The target is an ATPase with chaperone activity from Burkholderiales, possibly a single domain of that protein.

Target sequence: MSDEYQIHVPPSFYALYTDARQRLTVPLAELRQRSELCEDLAQHLSERAAAQHFGTGASTGSVLADCLRGLQAGPVVTPAEAVWVVHRLAELLGWPFLEPDDGQASAGD

Starting nanobody, numbered sequentially like the target: QVQLQESGGGLVQPGGSLRLSCAASGDVLLIPDMGWYRQAPGHQRELVAVKPLFGSATYTESVKGRFTISRDNARKMVYLQMNSLKPEDTAVYYCNAKAIGFGSDSGKVDDYWGQGTQVTVSS

Predicted structure:
Amino acid sequence: MSDEYQIHVPPSFYALYTDARQRLTVPLAELRQRSELCEDLAQHLSERAAAQHFGTGASTGSVLADCLRGLQAGPVVTPAEAVWVVHRLAELLGWPFLEPDDGQASAGD
Amino acid sequence: QVQLQESGGGLVQPGGSLRLSCAASGDVLLIPDMGWYRQAPGHQRELVAVKPLFGSATYTESVKGRFTISRDNARKMVYLQMNSLKPEDTAVYYCNAKAIGFGSDSGKVDDYWGQGTQVTVSS
Repeated sequence: MSDEYQIHVPPSFYALYTDARQRLTVPLAELRQRSELCEDLAQHLSERAAAQHFGTGASTGSVLADCLRGLQAGPVVTPAEAVWVVHRLAELLGWPFLEPDDGQASAGD
Repeated sequence: QVQLQESGGGLVQPGGSLRLSCAASGDVLLIPDMGWYRQAPGHQRELVAVKPLFGSATYTESVKGRFTISRDNARKMVYLQMNSLKPEDTAVYYCNAKAIGFGSDSGKVDDYWGQGTQVTVSS
């Protein structure tokens, strides 16, 4: 039995693939594959994001915004997945992440 | 800015093999695709193979079964193993990377090219 059967899909990722009636919009196997890809992508990006912040002095918010714009422009993930990846990236790094339209750090650390 | 450095070209007899290597360097957020193109005299540059960051490689029909592309994502390397070479494979081979940058370069995918390496297959 491969370790893939023990990987839990986070509820936040699961929500990306549910319709208005809370039904999956893709087969469960595809959901798991996308979840693993997005987690791997966040892990892959964490070293680059940290290097950018510490190496250039760019703020954590600026780096995360660049990551979001890049992921949404590229062919690797959907726009909704890109948002998930950047939130996960921020968690991995211990960085705050704020949506541009909601503006300020609203007490969430 | 991404810089690509190719190696491994040369002269080989028909039926022989060569392995091309390409290293990407520079500050880059992500390289969704890395691959190889080639251009023979009098022809347009054509895709040979491309390897996405995740997923299966794509090959032009004339090289399927003979060429294998592989990629080392951590080292930002792409390789082309060329077996059973034919005179028609004679060309300059160019490494290509589609990359996404930081700062003012974020939000778009840019193409980067190596200088090319000559592969000559002749008896």

All structures and binding effects described here are computed, and none has been checked by experiment.

## F54Y

Is the F54Y variant predicted to hold onto the target as well as the starting design, our first baseline? No, it holds on far less well. The binder's F54, in CDR2, rests against target L37, D40, L41 and V76, a mostly hydrophobic patch that suits an aromatic ring. Tyrosine adds only a hydroxyl, yet the variant has no reliable modeled position on the target. The contacts do not explain so large an effect.

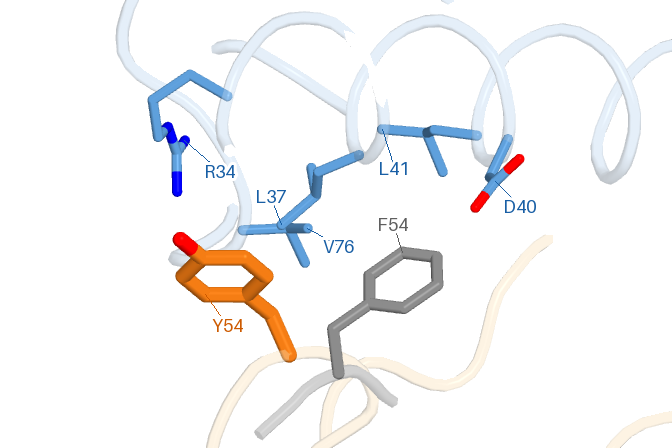
F54Y laid onto the baseline's pose near target L37, D40, L41 and V76, with the old side chain gray, the new one orange and target residues blue. Here and below, any dashes link polar atoms that lie close in one sampled model; the discussion ignores those that don't recur across predictions.

## S106Y

What is the expected affinity change for S106Y? A large decrease. In CDR3, the binder's S106 hydrogen bonds to target D66 and R69 and sits against D66. With tyrosine, no dependable complex emerges. A small hydroxyl side chain suits these charged neighbors, and moving the hydroxyl to the end of a bulky ring probably disrupts the arrangement.

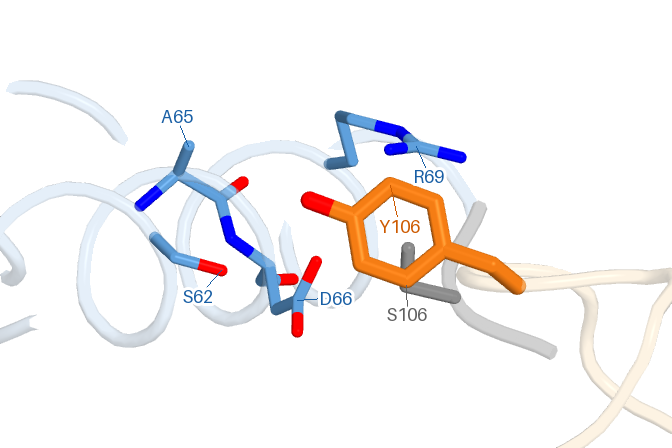
S106Y placed on the baseline's pose, with target S62, A65, D66 and R69.

## G107H

If my budget covers only variants predicted to improve binding, does G107H qualify? It doesn't; predicted binding falls sharply. The binder's G107, in CDR3, only grazes target R69, G70 and A73, and the histidine variant cannot be placed with confidence. Glycine may be useful here because it takes little room and lets the loop bend.

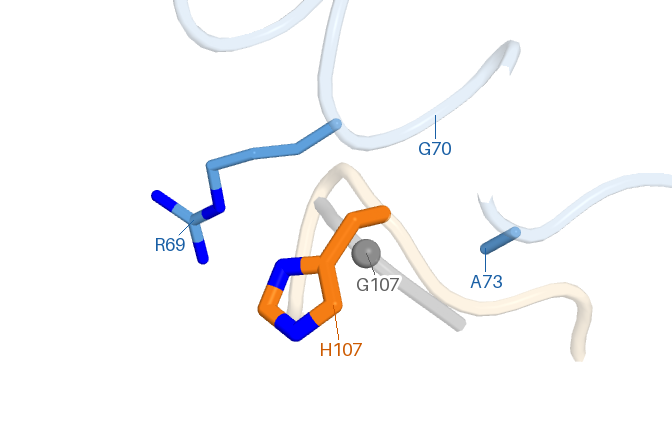
G107H overlaid on the baseline's pose beside target R69, G70 and A73.

## D27V + F102M

How does D27V + F102M alter the modeled interaction? It greatly diminishes it. The binder's D27, in CDR1, forms a salt bridge with target R48, while its F102, in CDR3, lies against target R48, Q52 and D66. Valine removes the charge and methionine replaces a flat ring with a flexible chain. The resulting binding mode is uncertain, and either substitution could be responsible.

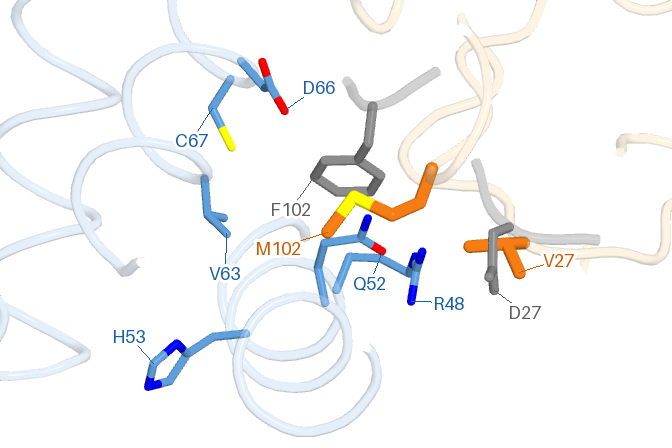
D27V + F102M laid onto the baseline's pose, with target R48, Q52, V63 and D66 among the residues drawn.

## V28D + F102V

Should V28D + F102V hold onto the target as well as before? No, it is predicted to hold on less well, and its placement is unreliable. The binder's V28, in CDR1, hydrogen bonds to target R48 through its backbone, so that bond does not call for an acidic side chain. Valine at binder position 102 offers much less surface than phenylalanine. Losing the ring is a plausible cause, though the two effects cannot be separated.

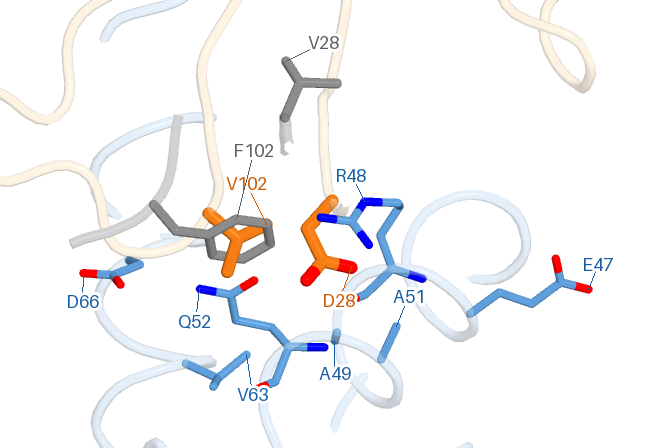
V28D + F102V placed on the baseline's pose near target E47, R48, Q52 and D66.

## V109Y

What change in affinity is expected from V109Y? An increase, which makes this variant the new baseline. The binder's V109, in CDR3, scarcely reaches target A73 and G74. Tyrosine lies against target G70, A73 and G74 and hydrogen bonds to the backbone of G70. These small residues leave the main chain exposed, which probably suits a flat ring with a polar tip.

Other contacts shift too. The binder's L29 takes over from V28 in making a backbone hydrogen bond to target R48, and the framework joins in, with binder N73 making another and binder K76 resting against R48. Binder L29 loses its contact with target L45, and binder S106 loses its hydrogen bond to target D66.

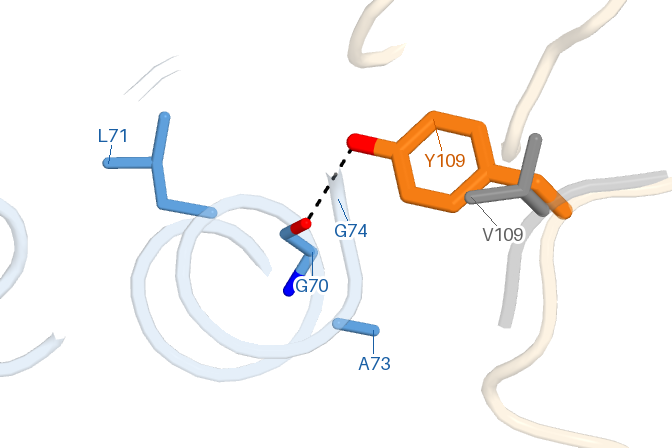
V109Y beside target G70, L71, A73 and G74.

## F54Y + S106A

Does F54Y + S106A earn a place in a budget reserved for better binders? It doesn't; predicted binding drops steeply. In this baseline, the binder's F54 still covers target L37, D40, L41 and V76, while its S106 has no consistent partner. The variant yields no trustworthy complex. F54Y alone had a similar effect on the starting design, but removing the serine hydroxyl may also contribute.

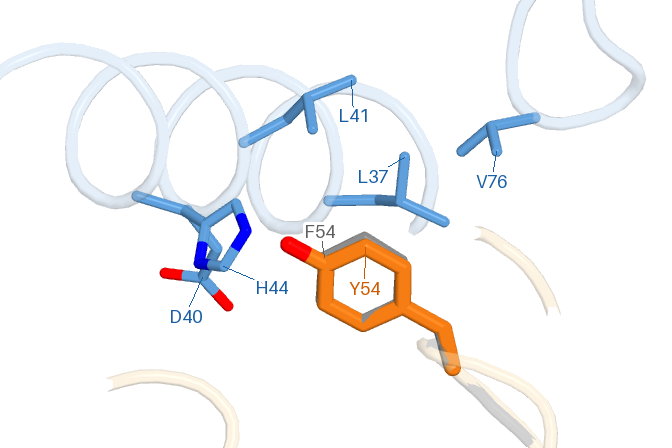
F54Y from this variant, overlaid on the baseline's pose with target L37, D40, L41, H44 and V76.

## I100T + F102W

What does I100T + F102W do to the modeled interaction? It enhances it, and both CDR3 substitutions join V109Y in the baseline. The binder's F102 had been touching target R48, Q52, V63, D66 and C67. Tryptophan keeps all of these and reaches target A49 as well. At binder position 100, isoleucine sat against target G70, which threonine only brushes.

Binder S106 regains contact with target D66 and a hydrogen bond to R69, while binder F54 loses touch with target V76. The larger ring may fill its site between target helices more completely, but neither substitution is tested alone, so the gain belongs to the pair.

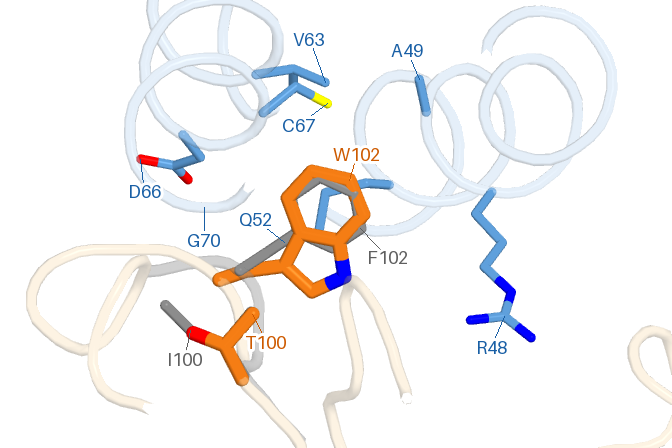
I100T + F102W with target R48, A49, Q52, V63, D66, C67 and G70.

## F54Y + D110N

Is F54Y + D110N predicted to hold on as well as the baseline? Yes, about as well, though it is not carried forward. The binder's Y54 keeps phenylalanine's contacts with target L37, D40 and L41, adds V76, and hydrogen bonds to D40 and the backbone of L41. Meanwhile, binder L53 loses contact with target H44. Binder position 110, in CDR3, has no lasting contact as either aspartate or asparagine.

Tyrosine can therefore fit at position 54 in this setting, but its extra hydrogen bonds bring no net predicted gain. They may merely repay the cost of taking a hydroxyl away from water.

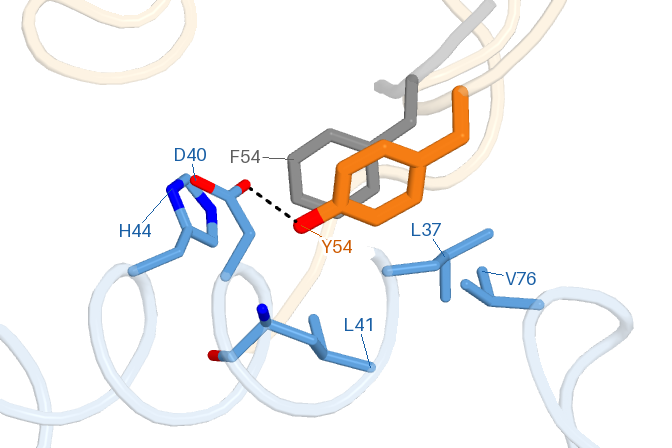
F54Y among target L37, D40, L41, H44 and V76.

## L30T

How is affinity expected to change with L30T? It decreases greatly. The binder's L30, in CDR1, makes only glancing contact with target L41, H44, L45, R48, L71 and V76, yet threonine leaves the binding mode unresolved. Leucine may loosely cover this largely hydrophobic hollow or support the shape of its own loop, roles that a shorter, polar side chain would fill poorly.

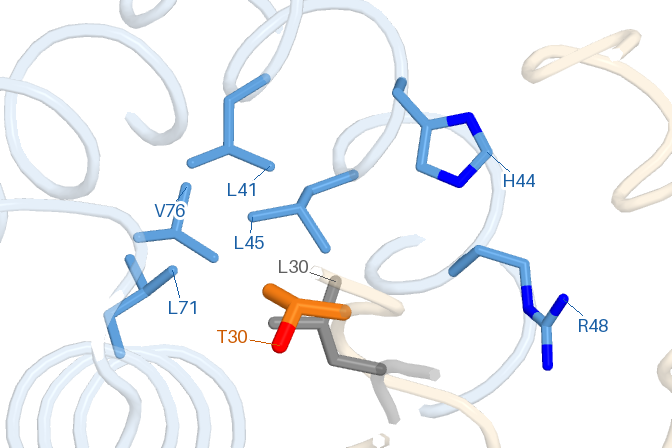
L30T with target L41, H44, L45, R48, L71 and V76.

## G103N

Would G103N qualify if I pay only for predicted improvements? It wouldn't; modeled binding goes down a long way. The binder's G103, next to W102 in CDR3, hydrogen bonds to target D66 through its backbone. With asparagine, no convincing complex forms. The bond needs no side chain, and adding one may disturb a loop shape that glycine adopts easily.

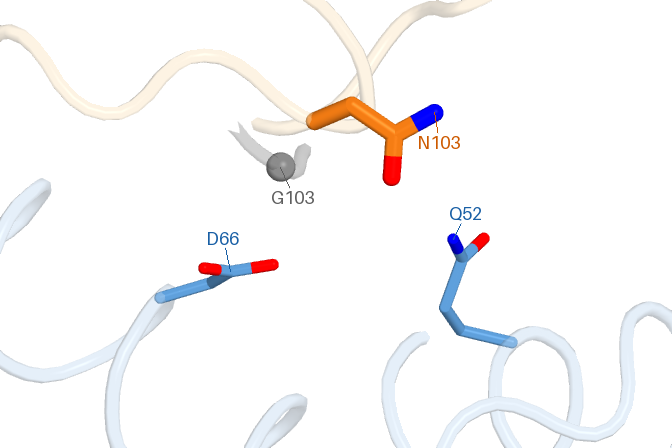
G103N laid onto the baseline's pose near target Q52 and D66.

## P32I

How does P32I affect the predicted interaction? It leaves it essentially unaltered, and the baseline keeps proline. In CDR1, the binder's P32 rests on target P75 and V76. Isoleucine keeps only P75, but binder F54 picks up V76. Either nonpolar side chain seems adequate against this hydrophobic target loop.

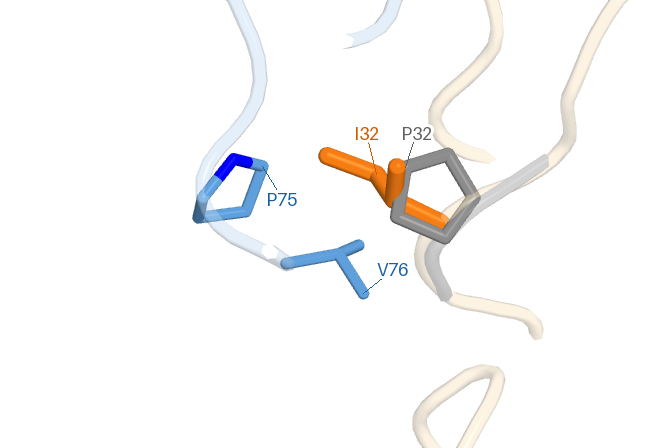
P32I next to target P75 and V76.

## L53Y + F54V

Does L53Y + F54V keep its hold on the target in the model? No, it holds on much less well. In the baseline's CDR2, L53 touches target H44 and F54 covers target L37, D40 and L41. After the substitutions, both positions touch only L37. The binder's L29 also loses its backbone hydrogen bond to target R48 and its contacts with D66 and C67. Moving the ring along the loop while shrinking position 54 appears to unseat CDR1 too, though neither substitution can be singled out.

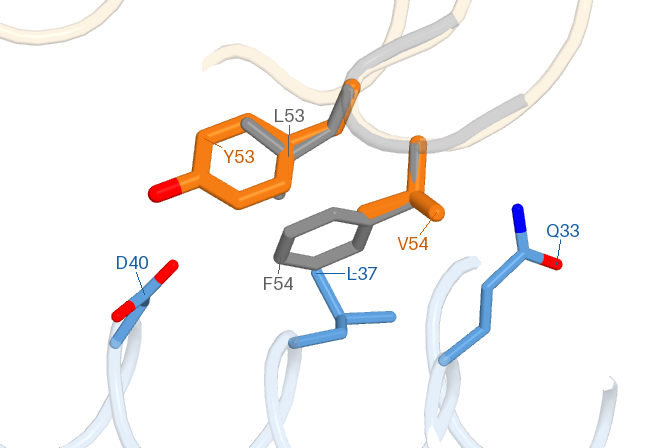
L53Y + F54V, with the baseline binder laid onto the new pose, near target Q33, L37 and D40.

## L29Q + I31D

What affinity change should I expect from L29Q + I31D? A large predicted decrease. The binder's L29 lies against target D66 and C67 and makes a backbone hydrogen bond to R48, a residue that binder I31 only skims. The variant cannot be positioned reliably. Aspartate might in principle pair with target R48, but making both CDR1 residues polar probably costs hydrophobic packing, either at the interface or within the loop.

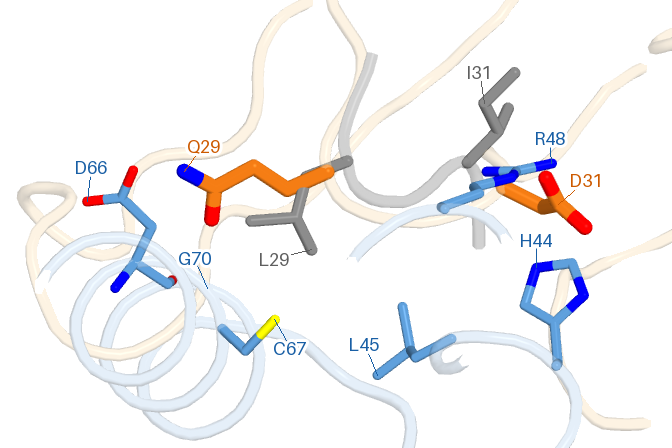
L29Q + I31D placed on the baseline's pose, with target H44, L45, R48, D66, C67 and G70.

## W102Y

Is W102Y worth funding if only better binding counts? It isn't; predicted binding declines sharply. The binder's W102 spans target R48, A49, Q52, V63, D66 and C67, and with tyrosine the complex becomes uncertain. Phenylalanine supported a complex in earlier baselines, so a smaller ring may not be the whole explanation. The hydroxyl could be poorly suited to the nonpolar part of this site.

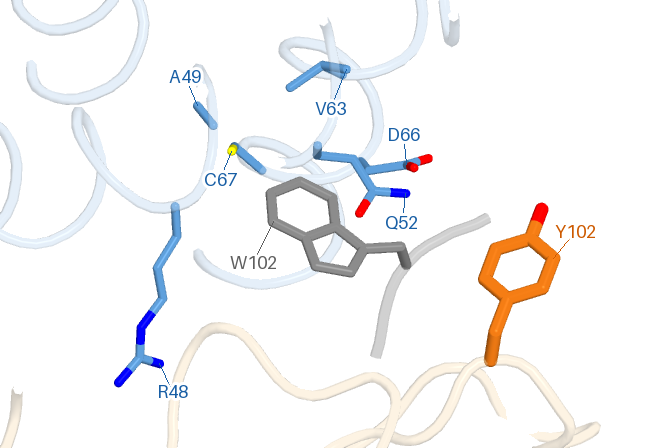
W102Y overlaid on the baseline's pose among target R48, A49, Q52, V63, D66 and C67.

## G103D

How does G103D change the computed interaction? It diminishes it severely. The binder's G103 makes its backbone hydrogen bond to target D66, whereas the aspartate variant has no dependable placement. Repulsion between neighboring acids could contribute, but neutral asparagine also fared badly, so the loss of glycine itself is the more likely shared cause.

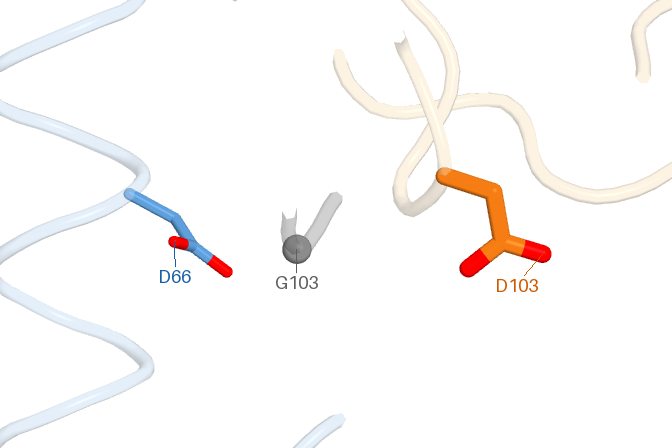
G103D laid onto the baseline's pose beside target D66.

## G103H

Is G103H expected to hold onto the target as well as the baseline does? No, it holds on far less well. Histidine could in principle hydrogen bond to target D66, the partner of the binder's G103 backbone, but no credible complex results. This again suggests that the loop benefits more from glycine's compactness and flexibility than from an added polar group.

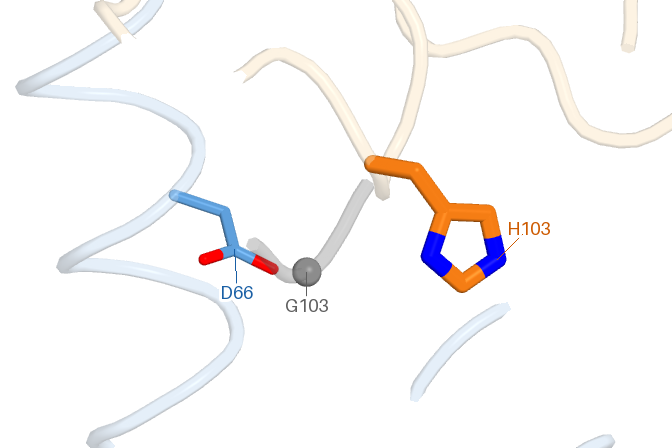
G103H placed on the baseline's pose next to target D66.

## G103F + Y109I

What is the expected affinity change for G103F + Y109I? A large decrease. The binder's F103 keeps the backbone hydrogen bond to target D66 and lies against target Q52, A58, S62, V63 and D66, while binder W102 gains a hydrogen bond to Q52. However, binder I109 touches only target A73 and G74, giving up tyrosine's packing and hydrogen bond at G70. Binder L29 and S106 both lose contact with target D66, and S106 also loses its bond to R69.

A side chain can thus be accommodated at position 103, but its new contacts do not appear to offset the losses. Either substitution, or both, may drive the decline.

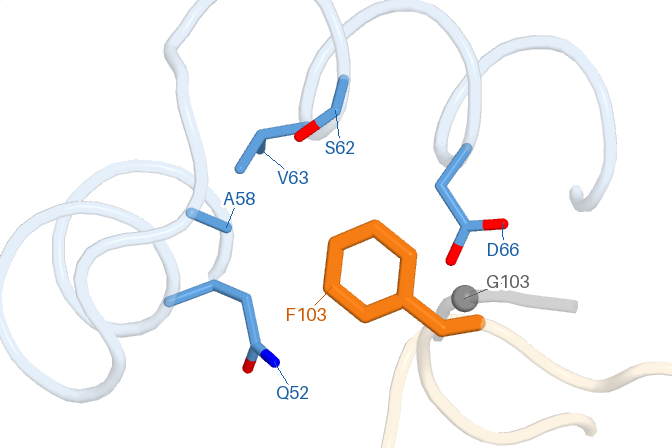
G103F with target Q52, A58, S62, V63 and D66.

## L30P + F54Y

Does L30P + F54Y qualify for a budget limited to predicted gains? It doesn't; modeled binding falls steeply and the binder's placement is unclear. Proline removes the binder leucine that lightly touches the hollow around target L41, L45 and L71, and it constrains the CDR1 backbone. Tyrosine replaces the binder phenylalanine on target L37, D40 and L41. Since L30T alone was damaging and F54Y was tolerated alongside D110N, proline is the likelier cause, although this variant does not isolate it.

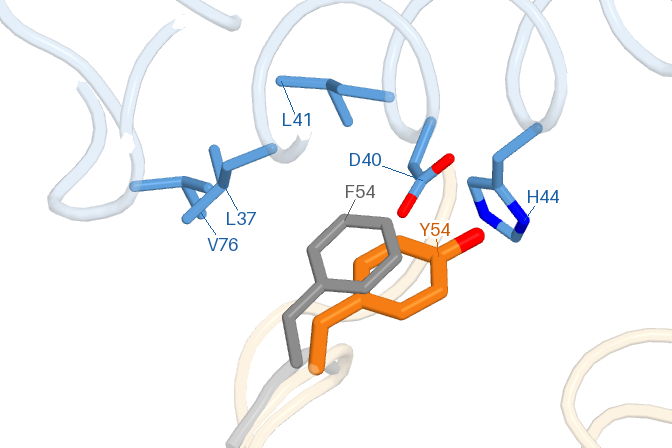
F54Y from this variant, laid onto the baseline's pose near target L37, D40, L41, H44 and V76.

## What does this target want from a binder?

The best design carries I100T + F102W + V109Y. It is predicted to bind far better than the starting nanobody, with a confidently modeled interface.

Its sequence: QVQLQESGGGLVQPGGSLRLSCAASGDVLLIPDMGWYRQAPGHQRELVAVKPLFGSATYTESVKGRFTISRDNARKMVYLQMNSLKPEDTAVYYCNAKATGWGSDSGKYDDYWGQGTQVTVSS

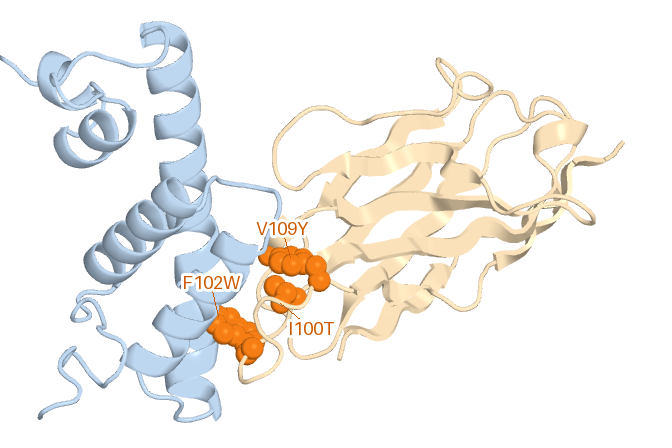
The whole final complex, with the target pale blue, the binder pale orange and side chains that differ from the start shown as orange spheres.

In CDR3, the predictions favor tryptophan at 102, accompanied by T100, to span the target surface from R48 and Q52 to V63 and C67. They favor tyrosine at 109, where a ring can lie over target G70, A73 and G74 and bond to exposed backbone. Between these anchors they favor small residues: glycine at 103 for a backbone bond to target D66, serine at 106 beside target D66 and R69, and glycine at 107.

In CDR1 and CDR2, the predictions favor mostly nonpolar side chains. That means leucines at 29 and 30, proline or isoleucine at 32 against target P75, leucine at 53 against target H44, and phenylalanine at 54 over target L37, D40 and L41. Target R48 is held by backbone hydrogen bonds involving binder L29 and N73, with binder K76 and W102 packed against it.

The predictions argue against replacing the glycines at 103 and 107, putting a bulky ring at 106, using methionine, valine or tyrosine at 102, or making positions 29 to 31 polar, though some of that evidence comes from paired substitutions. Tyrosine at 54 is at best neutral. Extra contacts alone do not ensure better predicted binding, and residues that only graze the target, such as binder L30 and G107, can still be costly to replace.